Engineer: This site on a bacterial prolyl 4-hydroxylase alpha subunit domain-containing protein puts an exposed strand edge beside helices bearing both greasy and charged side chains. How does an 85-residue minibinder satisfy that mixture?

The target is: MTDFLEIYDNALSEVHCEQFIEKFNKSPHKQAGRVGHGVDVTKKDSIDIQITSYKDWQKENIIIQNATLAGLVRYMRKFPFMLVGAVSTSIQDPVTGKVRVITHEDIAQMNDENLAGLIRYIYRLGAINIQLYKKSQGGYHHWHSEVYPHPNDSNQDSLHRVLLFSFYLNDIVEGGETEFFYQQKKIRPKAGRMIIAPAGFTHTHRGNIPLSSDKYFLTSWVLFQPAQHLYQRPG

The starting binder is: GVPVIHLKVSGDRIDPEIYEYPKEEPSNKVDVLIIVVPATLEQKEKVMELARKLEELAKEKGIDLDIMIIFVGPREENEKLIEES

The two are predicted to dock like this:
């Protein structure tokens, strides 16, 4: 049975994982992890850096964006209806010159470079966070999902979330799993492992307490581009 | 990485985006993705002329060029374009 949860090992190199952890530990940008717009350690107990916000993390942001794009190419080739069927697209037939509906078969046959380009046009990434969950203390104990109406965001970015994605930056031998309620799966942290799943309620998840060591976790979302971008409409 | 060229054609504007895609194999083949907005016959005609010019230039330079053209728009725009083509 298809559960739309994909696990890609070696999506980030071990060297990059080690460099990210070292930089995190030395960084002045650490803040208490937030739940929505506040801090509540009874629900989430972490130390976070939103690396997207800081110029001194620019090289790392580029590394993650590239690794993420490669993962999304794999994911959307497997699930091509993320690119056809909702946002209306058509393709010019190279032989006849006629325009026709683009199909899931066209997505399957598209080369990686062009598929990446179509992905970048339809979707954008959310803010990228690196999170530290301290051994025997940290966790994201509350069952949650990522699509909800936001009380204060006039753009409602959280309603545009289609996928979540995460990279584990280190191995955790005991505890620290990402647990998915309806899939009945626990994903073990492994350095360089990427997970991709739908963002909505069907993939409600939580982060178990890391028991053998500190857990370093990188996470963000894939969102639809705004309609003004997709359709080039006057504001 | 491999250089990737995307062109966004919107009205009379052509907005190029060049980035590197993480791929190991070198190639003298250049792939161009053209995303066209709005999805109209007028835009199709402009893009066909652009594609012809790009193919001529690539031939002069000995570049193996492969062009893919995708139209994006509301469903009714695309349906009309398909019928008109």
């Amino acid at each position: 049975m298809t559960d739309f949860l994909e696990i890609y090992d070696n999506a980030l190199s071990e060297v990059h994982c080690e460099q990210f952890i070292e930089k995190f530990n030395k960084s002045p940008h650490k803040q208490a992890g937030r739940v929505g717009h506040g801090v509540d350690v009874t629900k989430k107990d972490s130390i976070d850096i939103q690396i997207t916000s800081y110029k001194d993390w620019q090289k790392e942001n580029i590394i993650i964006q590239n690794a993420t794009l490669a993962g999304l190419v794999r994911y959307m080739r497997k699930f091509p209806f993320m690119l056809v069927g909702a946002v209306s697209t058509s393709i010019q037939d190279p032989v006849t010159g006629k325009v026709r509906v683009i199909t899931h078969e066209d997505i399957a046959q598209m080369n990686d470079e062009n598929l990446a380009g179509l992905i970048r046009y339809i979707y954008r990434l959310g803010a990228i966070n690196i999170q530290l969950y301290k051994k025997s203390q940290g966790g994201y104990h509350h069952w949650h999902s990522e699509v909800y109406p936001h009380p204060n965001d006039s753009n409602q970015d959280s309603l545009h979330r289609v996928l979540l994605f995460s990279f584990y930056l280190n191995d955790i031998v005991e505890g620290g799993e990402t647990e998915f309620f309806y899939q009945q799966k626990k994903i073990r942290p492994k350095a360089g492992r990427m997970i991709i799943a739908p963002a909505g309620f069907t993939h409600t998840h939580r982060g178990n307490i890391p028991l053998s060591s500190d857990k370093y976790f990188l996470t963000s979302w894939v969102l639809f581009q705004p309609a003004q971008h997709l359709y080039q409409r006057p504001g | 990485g491999v250089p990737v060229i995307h062109l966004k054609v919107s009205g009379d504007r052509i907005d190029p985006e060049i980035y590197e895609y993480p791929k190991e194999e070198p190639s003298n083949k250049v792939d161009v993705l053209i995303i066209v907005v709005p999805a109209t016959l007028e835009q199709k005609e402009k893009v066909m002329e652009l594609a012809r010019k790009l193919e001529e230039l690539a031939k002069e330079k000995g570049i193996d060029l492969d062009i893919m053209i995708i139209f994006v728009g509301p469903r009714e725009e695309n349906e009309k374009l398909i019928e008109e083509s």

Analyst: All structures and binding outcomes here are computational predictions, not measured results. Each trial swaps binder residues in the parent, the best design so far, and is compared with it.

Engineer: The binder's Ile35 rests on the target's Tyr121. What is your best estimate: does I35Y strengthen, weaken or preserve binding?

Analyst: Weakens, by this estimate. Tyrosine hydrogen-bonds to the target backbone at Gly117 and Leu118, but binder Ile70 loses its packing, so the ring may crowd its neighbour.

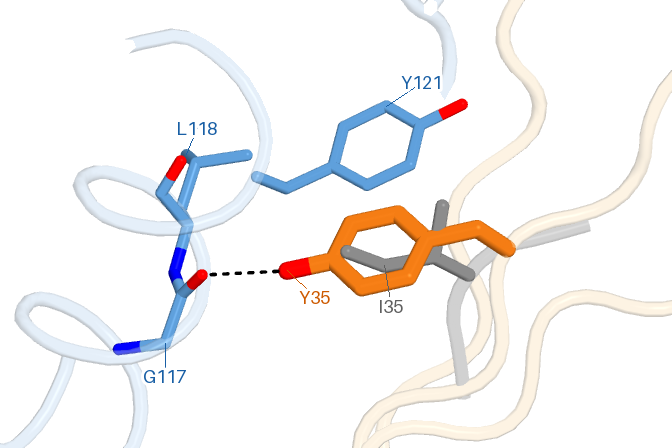
I35Y beside target Gly117, Leu118 and Tyr121, with the old side chain gray, the new one orange and target residues blue. Here and below, any dashes link polar atoms that lie close in one sampled model; the discussion ignores those that don't recur across predictions.

Engineer: Gly73, in a loop, pairs backbone to backbone with target Ser88. After G73D, how well does the binder bind?

Analyst: Probably less well than before. Aspartate forms a salt bridge with target Arg233, which apparently cannot make up for losing that backbone bond.

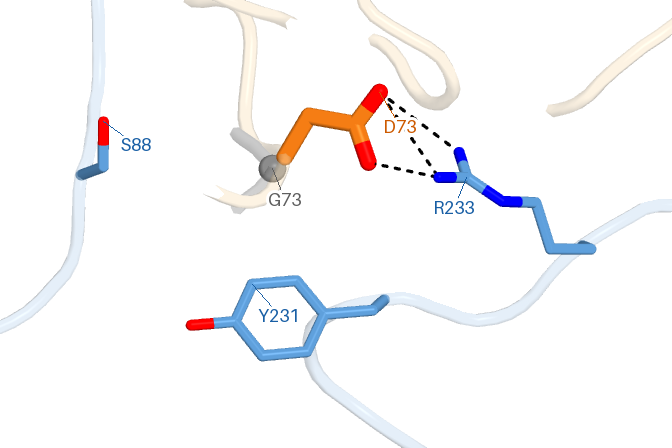
G73D with target Ser88, Tyr231 and Arg233.

Engineer: Ile70, on the fourth strand, touches target Thr89 and Leu118. Does I70V leave binding unchanged?

Analyst: Yes, about unchanged in the prediction, so the parent stays. Valine keeps only Thr89, suggesting that reaching Leu118 from here is dispensable.

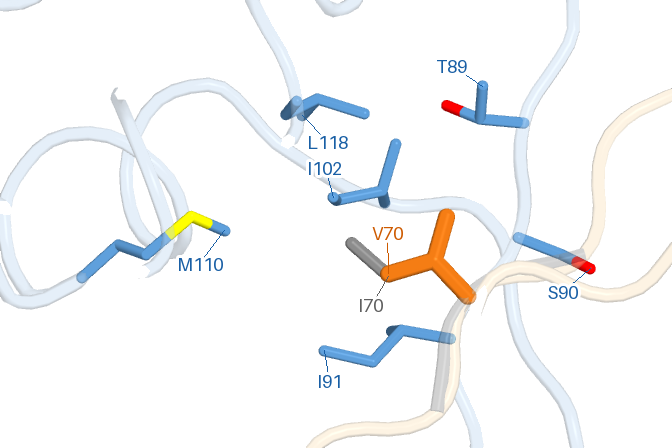
I70V near target Thr89 and Leu118.

Engineer: Phe71 pairs with the backbone of target Ser90 and leans on Val99. What do you estimate F71Y does to binding?

Analyst: Preserves it, by this estimate. Both contacts survive. The hydroxyl bonds to target Gln92 while binder Met48 loses touch with it, perhaps an even trade.

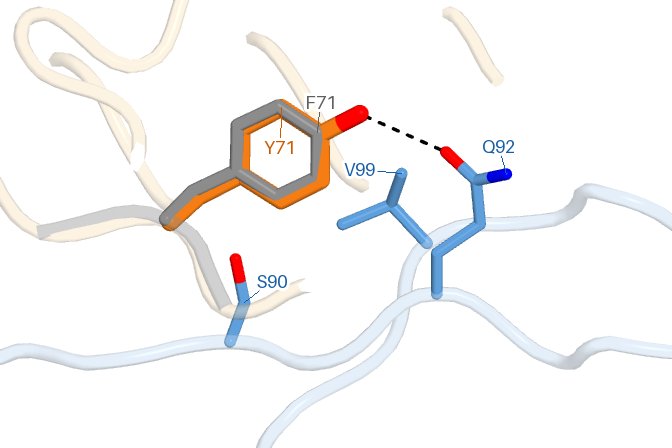
F71Y with target Ser90, Gln92 and Val99.

Engineer: The terminal Ser85 touches target Val99 and hydrogen-bonds to its backbone. How is binding after S85Y?

Analyst: Probably weaker. Tyrosine only grazes target Lys98, and binder Lys44 and Leu81 each lose a contact nearby. The ring seems too bulky to settle where serine does.

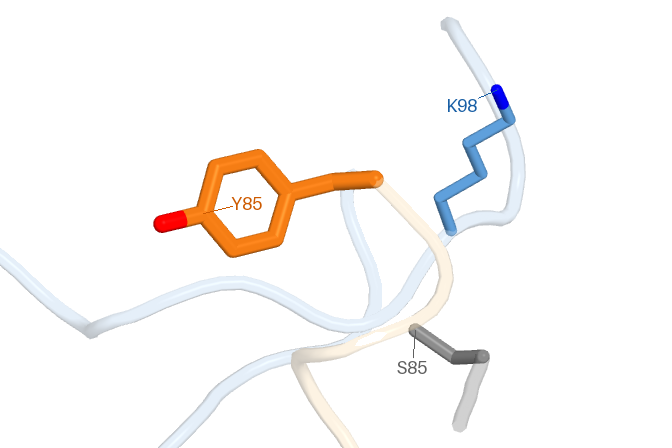
S85Y near target Lys98, with the old binder overlaid on the new pose.

Engineer: Lys23 forms a salt bridge with target Glu113, Val37 meets Tyr231 and Gln232, and Arg75 skims Gly85 and Ser88. Does K23H+V37H+R75A leave binding unchanged?

Analyst: No, predicted binding goes down. His37 keeps its partners and Ala75 brushes Ser88, but His23 has no stable contact and binder Tyr21 loses some packing. The missing salt bridge may matter, though no swap is isolated.

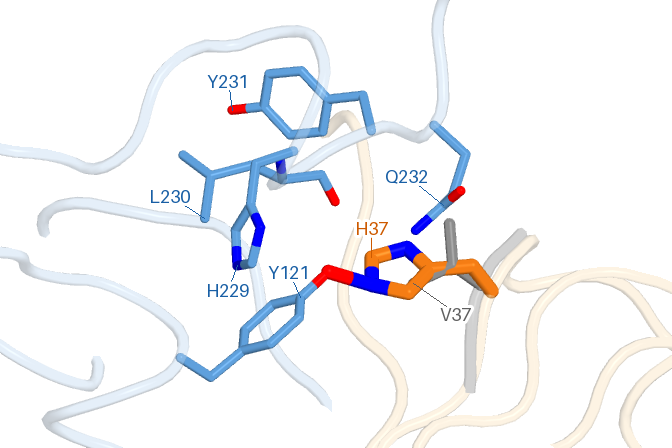
V37H beside target Tyr231 and Gln232.

Engineer: Back at Ile70, against target Thr89 and Leu118, would I70W strengthen, weaken or preserve binding?

Analyst: Weaken it, by this estimate. Tryptophan reaches target Ile91, Ile102, Met110 and Leu118, but binder Asn78 loses its bond to the target's Ser88 backbone. Since valine is tolerated, excess bulk is the likely trouble.

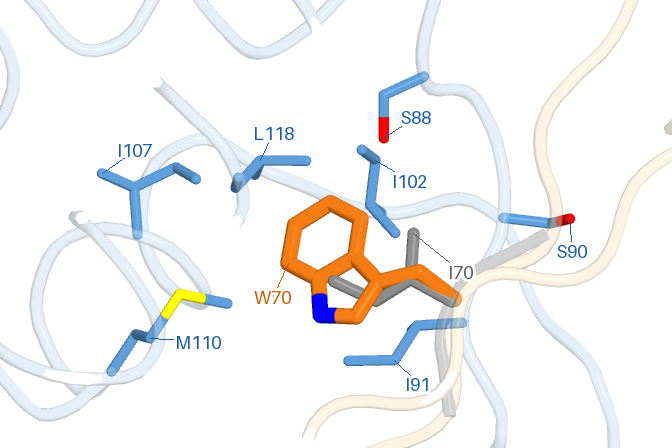
I70W among target Ile91, Ile102, Met110 and Leu118.

Engineer: Lys44 bonds to the target's Gly97 backbone and touches Val99, Val72 meets Tyr121, and Gly73 pairs with Ser88. How well does K44F+V72T+G73W bind?

Analyst: Probably less well than the parent. Phe44 keeps only Val99, Thr72 adds target Val87 and Thr89, and Trp73 lies against Tyr231. The Ser88 pairing disappears, as with G73D, which makes it a suspect, but any of the three swaps could contribute.

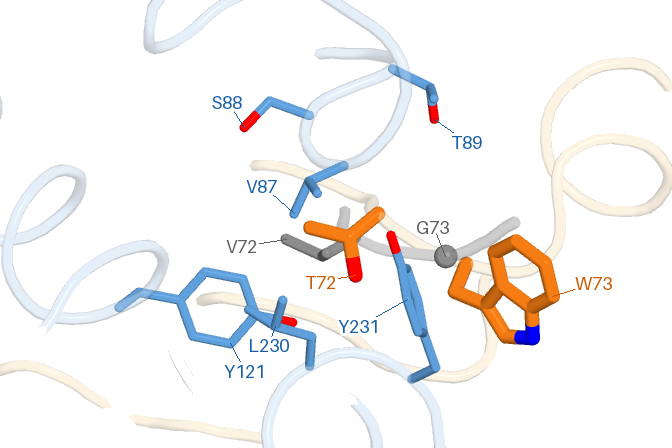
V72T+G73W with target Val87, Ser88, Thr89, Tyr121 and Tyr231.

Engineer: Met48, on the first helix, lies against target Gln92. Does M48N leave binding unchanged?

Analyst: No, predicted binding goes up, and this becomes the parent. Asparagine hydrogen-bonds to Gln92, and binder Ile70 gains target Ile102. One amide plausibly suits another, since each can both donate and accept hydrogen bonds.

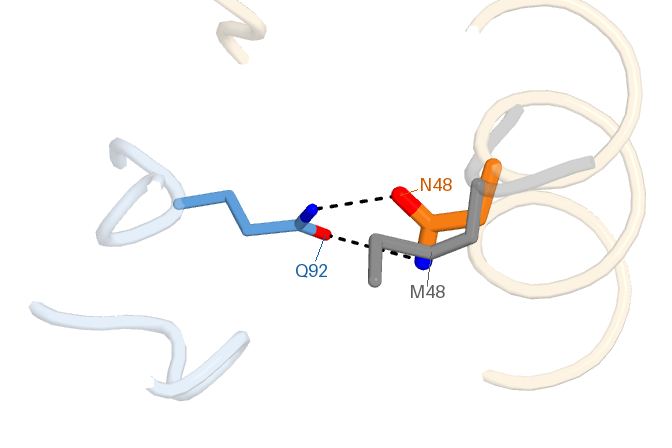
M48N beside target Gln92.

Engineer: Met68, on the fourth strand, nestles among target Ile91, Met110 and Asn114. What is your estimate for M68Y?

Analyst: It weakens binding, by this estimate. Tyrosine merely brushes Asn114, and binder Tyr19 and Tyr21 lose contacts too. Flexible methionine presumably fits where a rigid ring cannot.

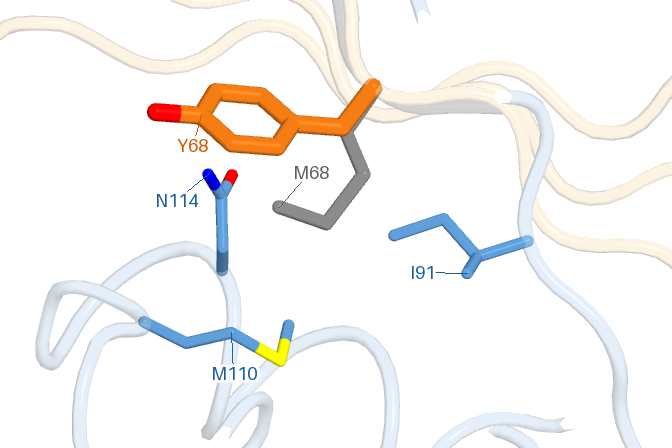
M68Y with target Ile91, Met110 and Asn114.

Engineer: His6 sits on target Gly117, Tyr19 bonds to that glycine's backbone and touches Arg120, and Arg75 now bonds to the target's Gly85 backbone. After H6I+Y19F+R75T, how well does it bind?

Analyst: Probably better than before, and all three swaps carry forward. Ile6 stays on Gly117, Phe19 covers target Leu69, Ala116, Gly117 and Arg120, and Thr75 hardly reaches Ser88. Glycine leaves a shallow patch on a helix that may welcome nonpolar cover, but the credit cannot be divided.

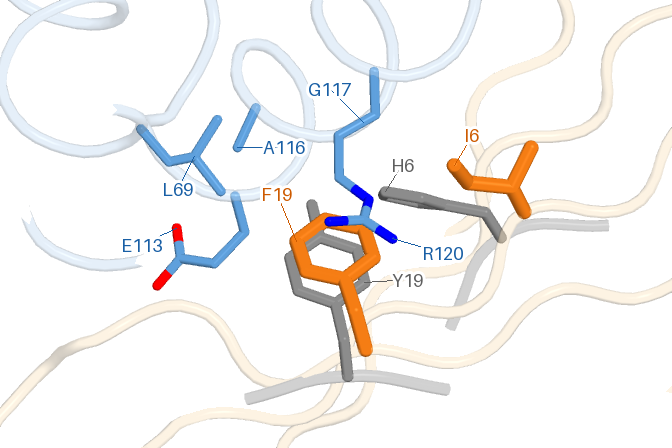
H6I+Y19F against target Leu69, Ala116, Gly117 and Arg120.

Engineer: Asp31, on the third strand, hydrogen-bonds to target Asn111 and sits against Glu113, another acid. Does D31V leave binding unchanged?

Analyst: No, computed binding rises, giving a new parent. Valine rests on target Glu113 and Asn114, and binder Lys29 gains a salt bridge to Glu113. Relief of charge repulsion likely outweighs the lost hydrogen bond.

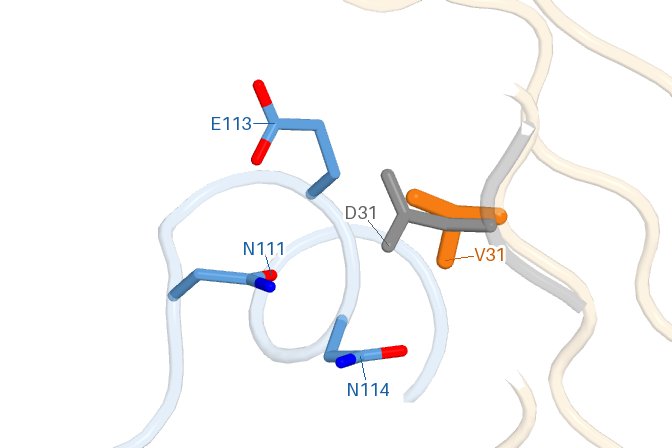
D31V with target Asn111, Glu113 and Asn114.

Engineer: With Val31 now on target Glu113 and Asn114, does V31Q strengthen, weaken or preserve binding?

Analyst: Preserves it, by this estimate, so valine stays. Glutamine keeps the packing and hydrogen-bonds to target Asn111 and Asn114. Two such different neutral residues faring alike suggests that removing the negative charge is what counts.

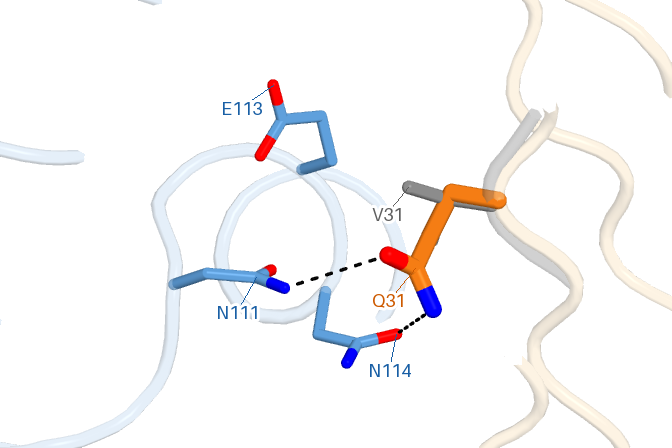
V31Q with target Asn111, Glu113 and Asn114.

Engineer: Phe19 covers the patch around target Gly117, Lys44 meets Gly97 and Val99, and Ile69 pairs with and leans on Gln92. How is binding after F19Y+K44R+I69M?

Analyst: Probably far weaker. Yet all three keep their partners, while Tyr19 adds bonds to the target's Ala116 and Gly117 backbone and Arg44 adds one to Gln92. Binder Val4 and Asn78 each lose a contact, but the contacts do not explain so large a drop.

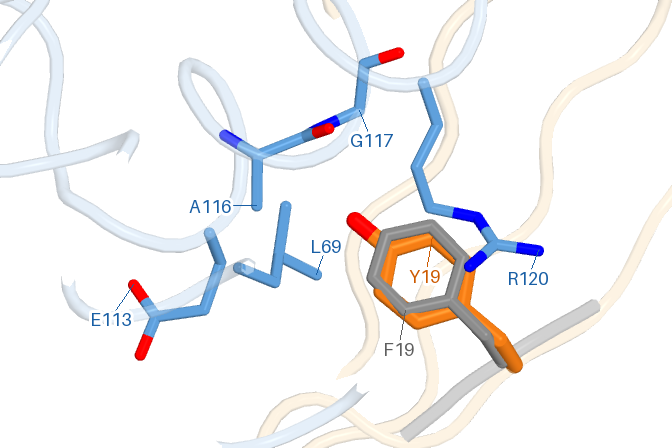
F19Y against target Leu69, Ala116, Gly117 and Arg120.

Engineer: Pro22 grazes target Asn66, Asn48 bonds to Gln92, and Asn78 bonds to Ser88 and Ser90. Does P22T+N48L+N78L leave binding unchanged?

Analyst: Yes, roughly, as modelled, and the parent stays. Thr22 still grazes Asn66, Leu48 meets target Gln92, Pro94 and Gly97, and Leu78 meets Ser88 and Thr89. New packing may compensate for the lost hydrogen bonds, though opposing effects could be hidden.

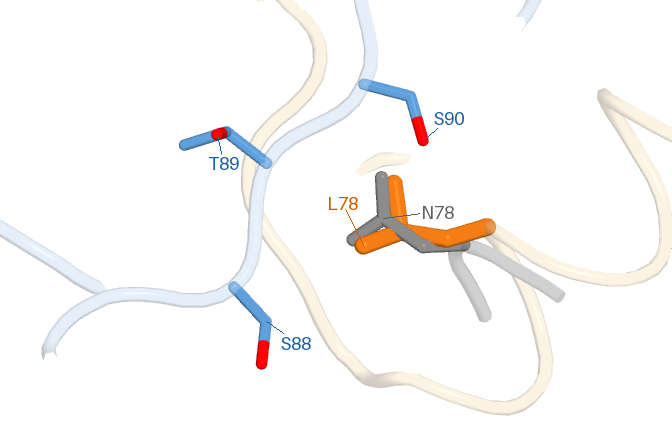
N78L beside target Ser88, Thr89 and Ser90.

Engineer: Val30, on the third strand, has no lasting contact with the target. What is your estimate for V30T?

Analyst: Binding is preserved, by this estimate, and the swap is not kept. Threonine finds no stable partner either, presumably because this position lies outside the interface.

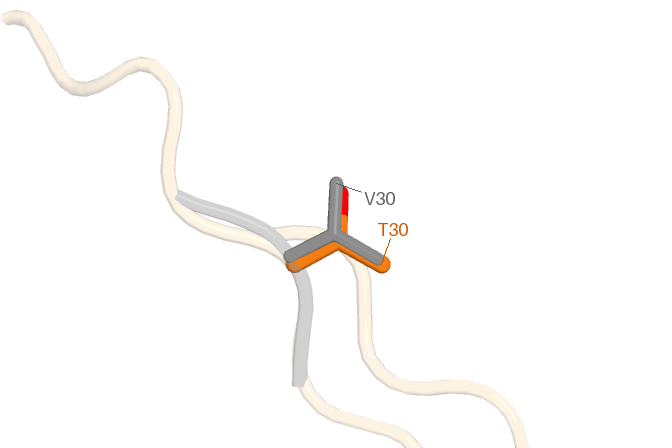
V30T, with no target residue near enough to draw.

Engineer: Phe71 still pairs with target Ser90 and leans on Val99. After F71D, how well does the binder bind?

Analyst: Probably less well. The backbone bond survives, but the Val99 packing goes. Given that tyrosine is tolerated, this position seems to need a sizeable nonpolar face, which a short acid lacks.

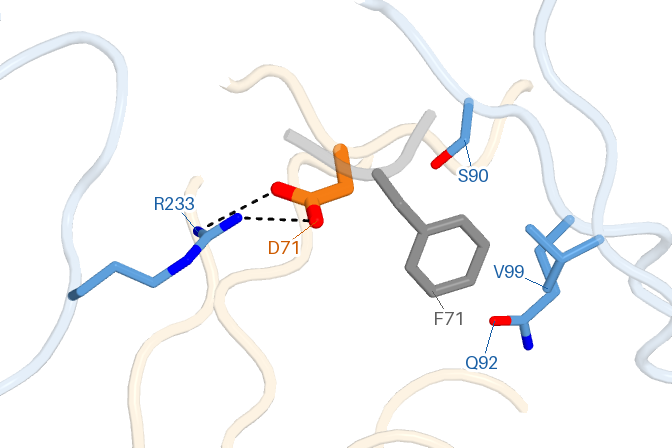
F71D with target Ser90, Gln92 and Val99.

Engineer: Phe19 touches target Leu69, Ala116, Gly117 and Arg120. Does F19I leave binding unchanged?

Analyst: Yes, predicted binding is about the same, and phenylalanine stays. Isoleucine touches only Arg120, so the ring's wider coverage appears unnecessary.

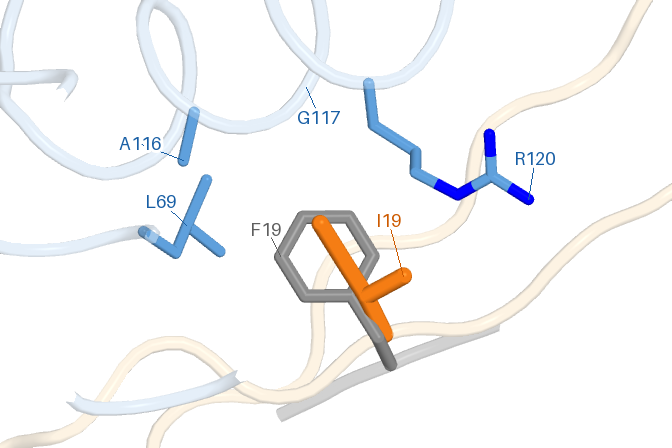
F19I near target Leu69, Ala116, Gly117 and Arg120.

Engineer: Which design ranks best overall?

Analyst: The one carrying H6I+Y19F+D31V+M48N+R75T. It is predicted to bind far better than the start, with a confidently modelled interface.

Its sequence is: GVPVIILKVSGDRIDPEIFEYPKEEPSNKVVVLIIVVPATLEQKEKVNELARKLEELAKEKGIDLDIMIIFVGPTEENEKLIEES

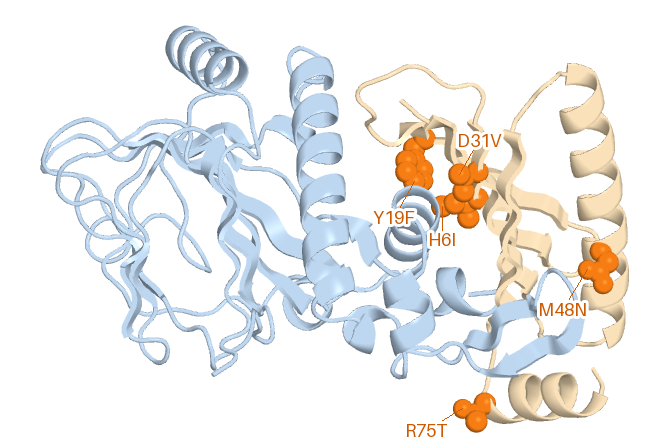
The whole final complex, with the target pale blue, the binder pale orange and side chains that differ from the start as orange spheres.

Engineer: What does this target want from a binder?

Analyst: The predictions favor backbone pairing from binder Ile69, Phe71 and Gly73 to target Gln92, Ser90 and Ser88. Around that strand, they favor flexible methionine at binder position 68, a modest branched side chain at 70, an aromatic ring at 71, glycine at 73 and a small serine at 85. Asparagines suit 48 and 78, although leucines are tolerated together.

Against the target's helices, they favor a neutral residue at binder position 31, with lysines nearby to meet target Glu113. Nonpolar residues at binder positions 6 and 19 look suitable, though their advantage appears only in combined swaps. They disfavor acids at 31, 71 and 73, and large rings at 35, 68, 70 and 85, even where a ring adds contacts.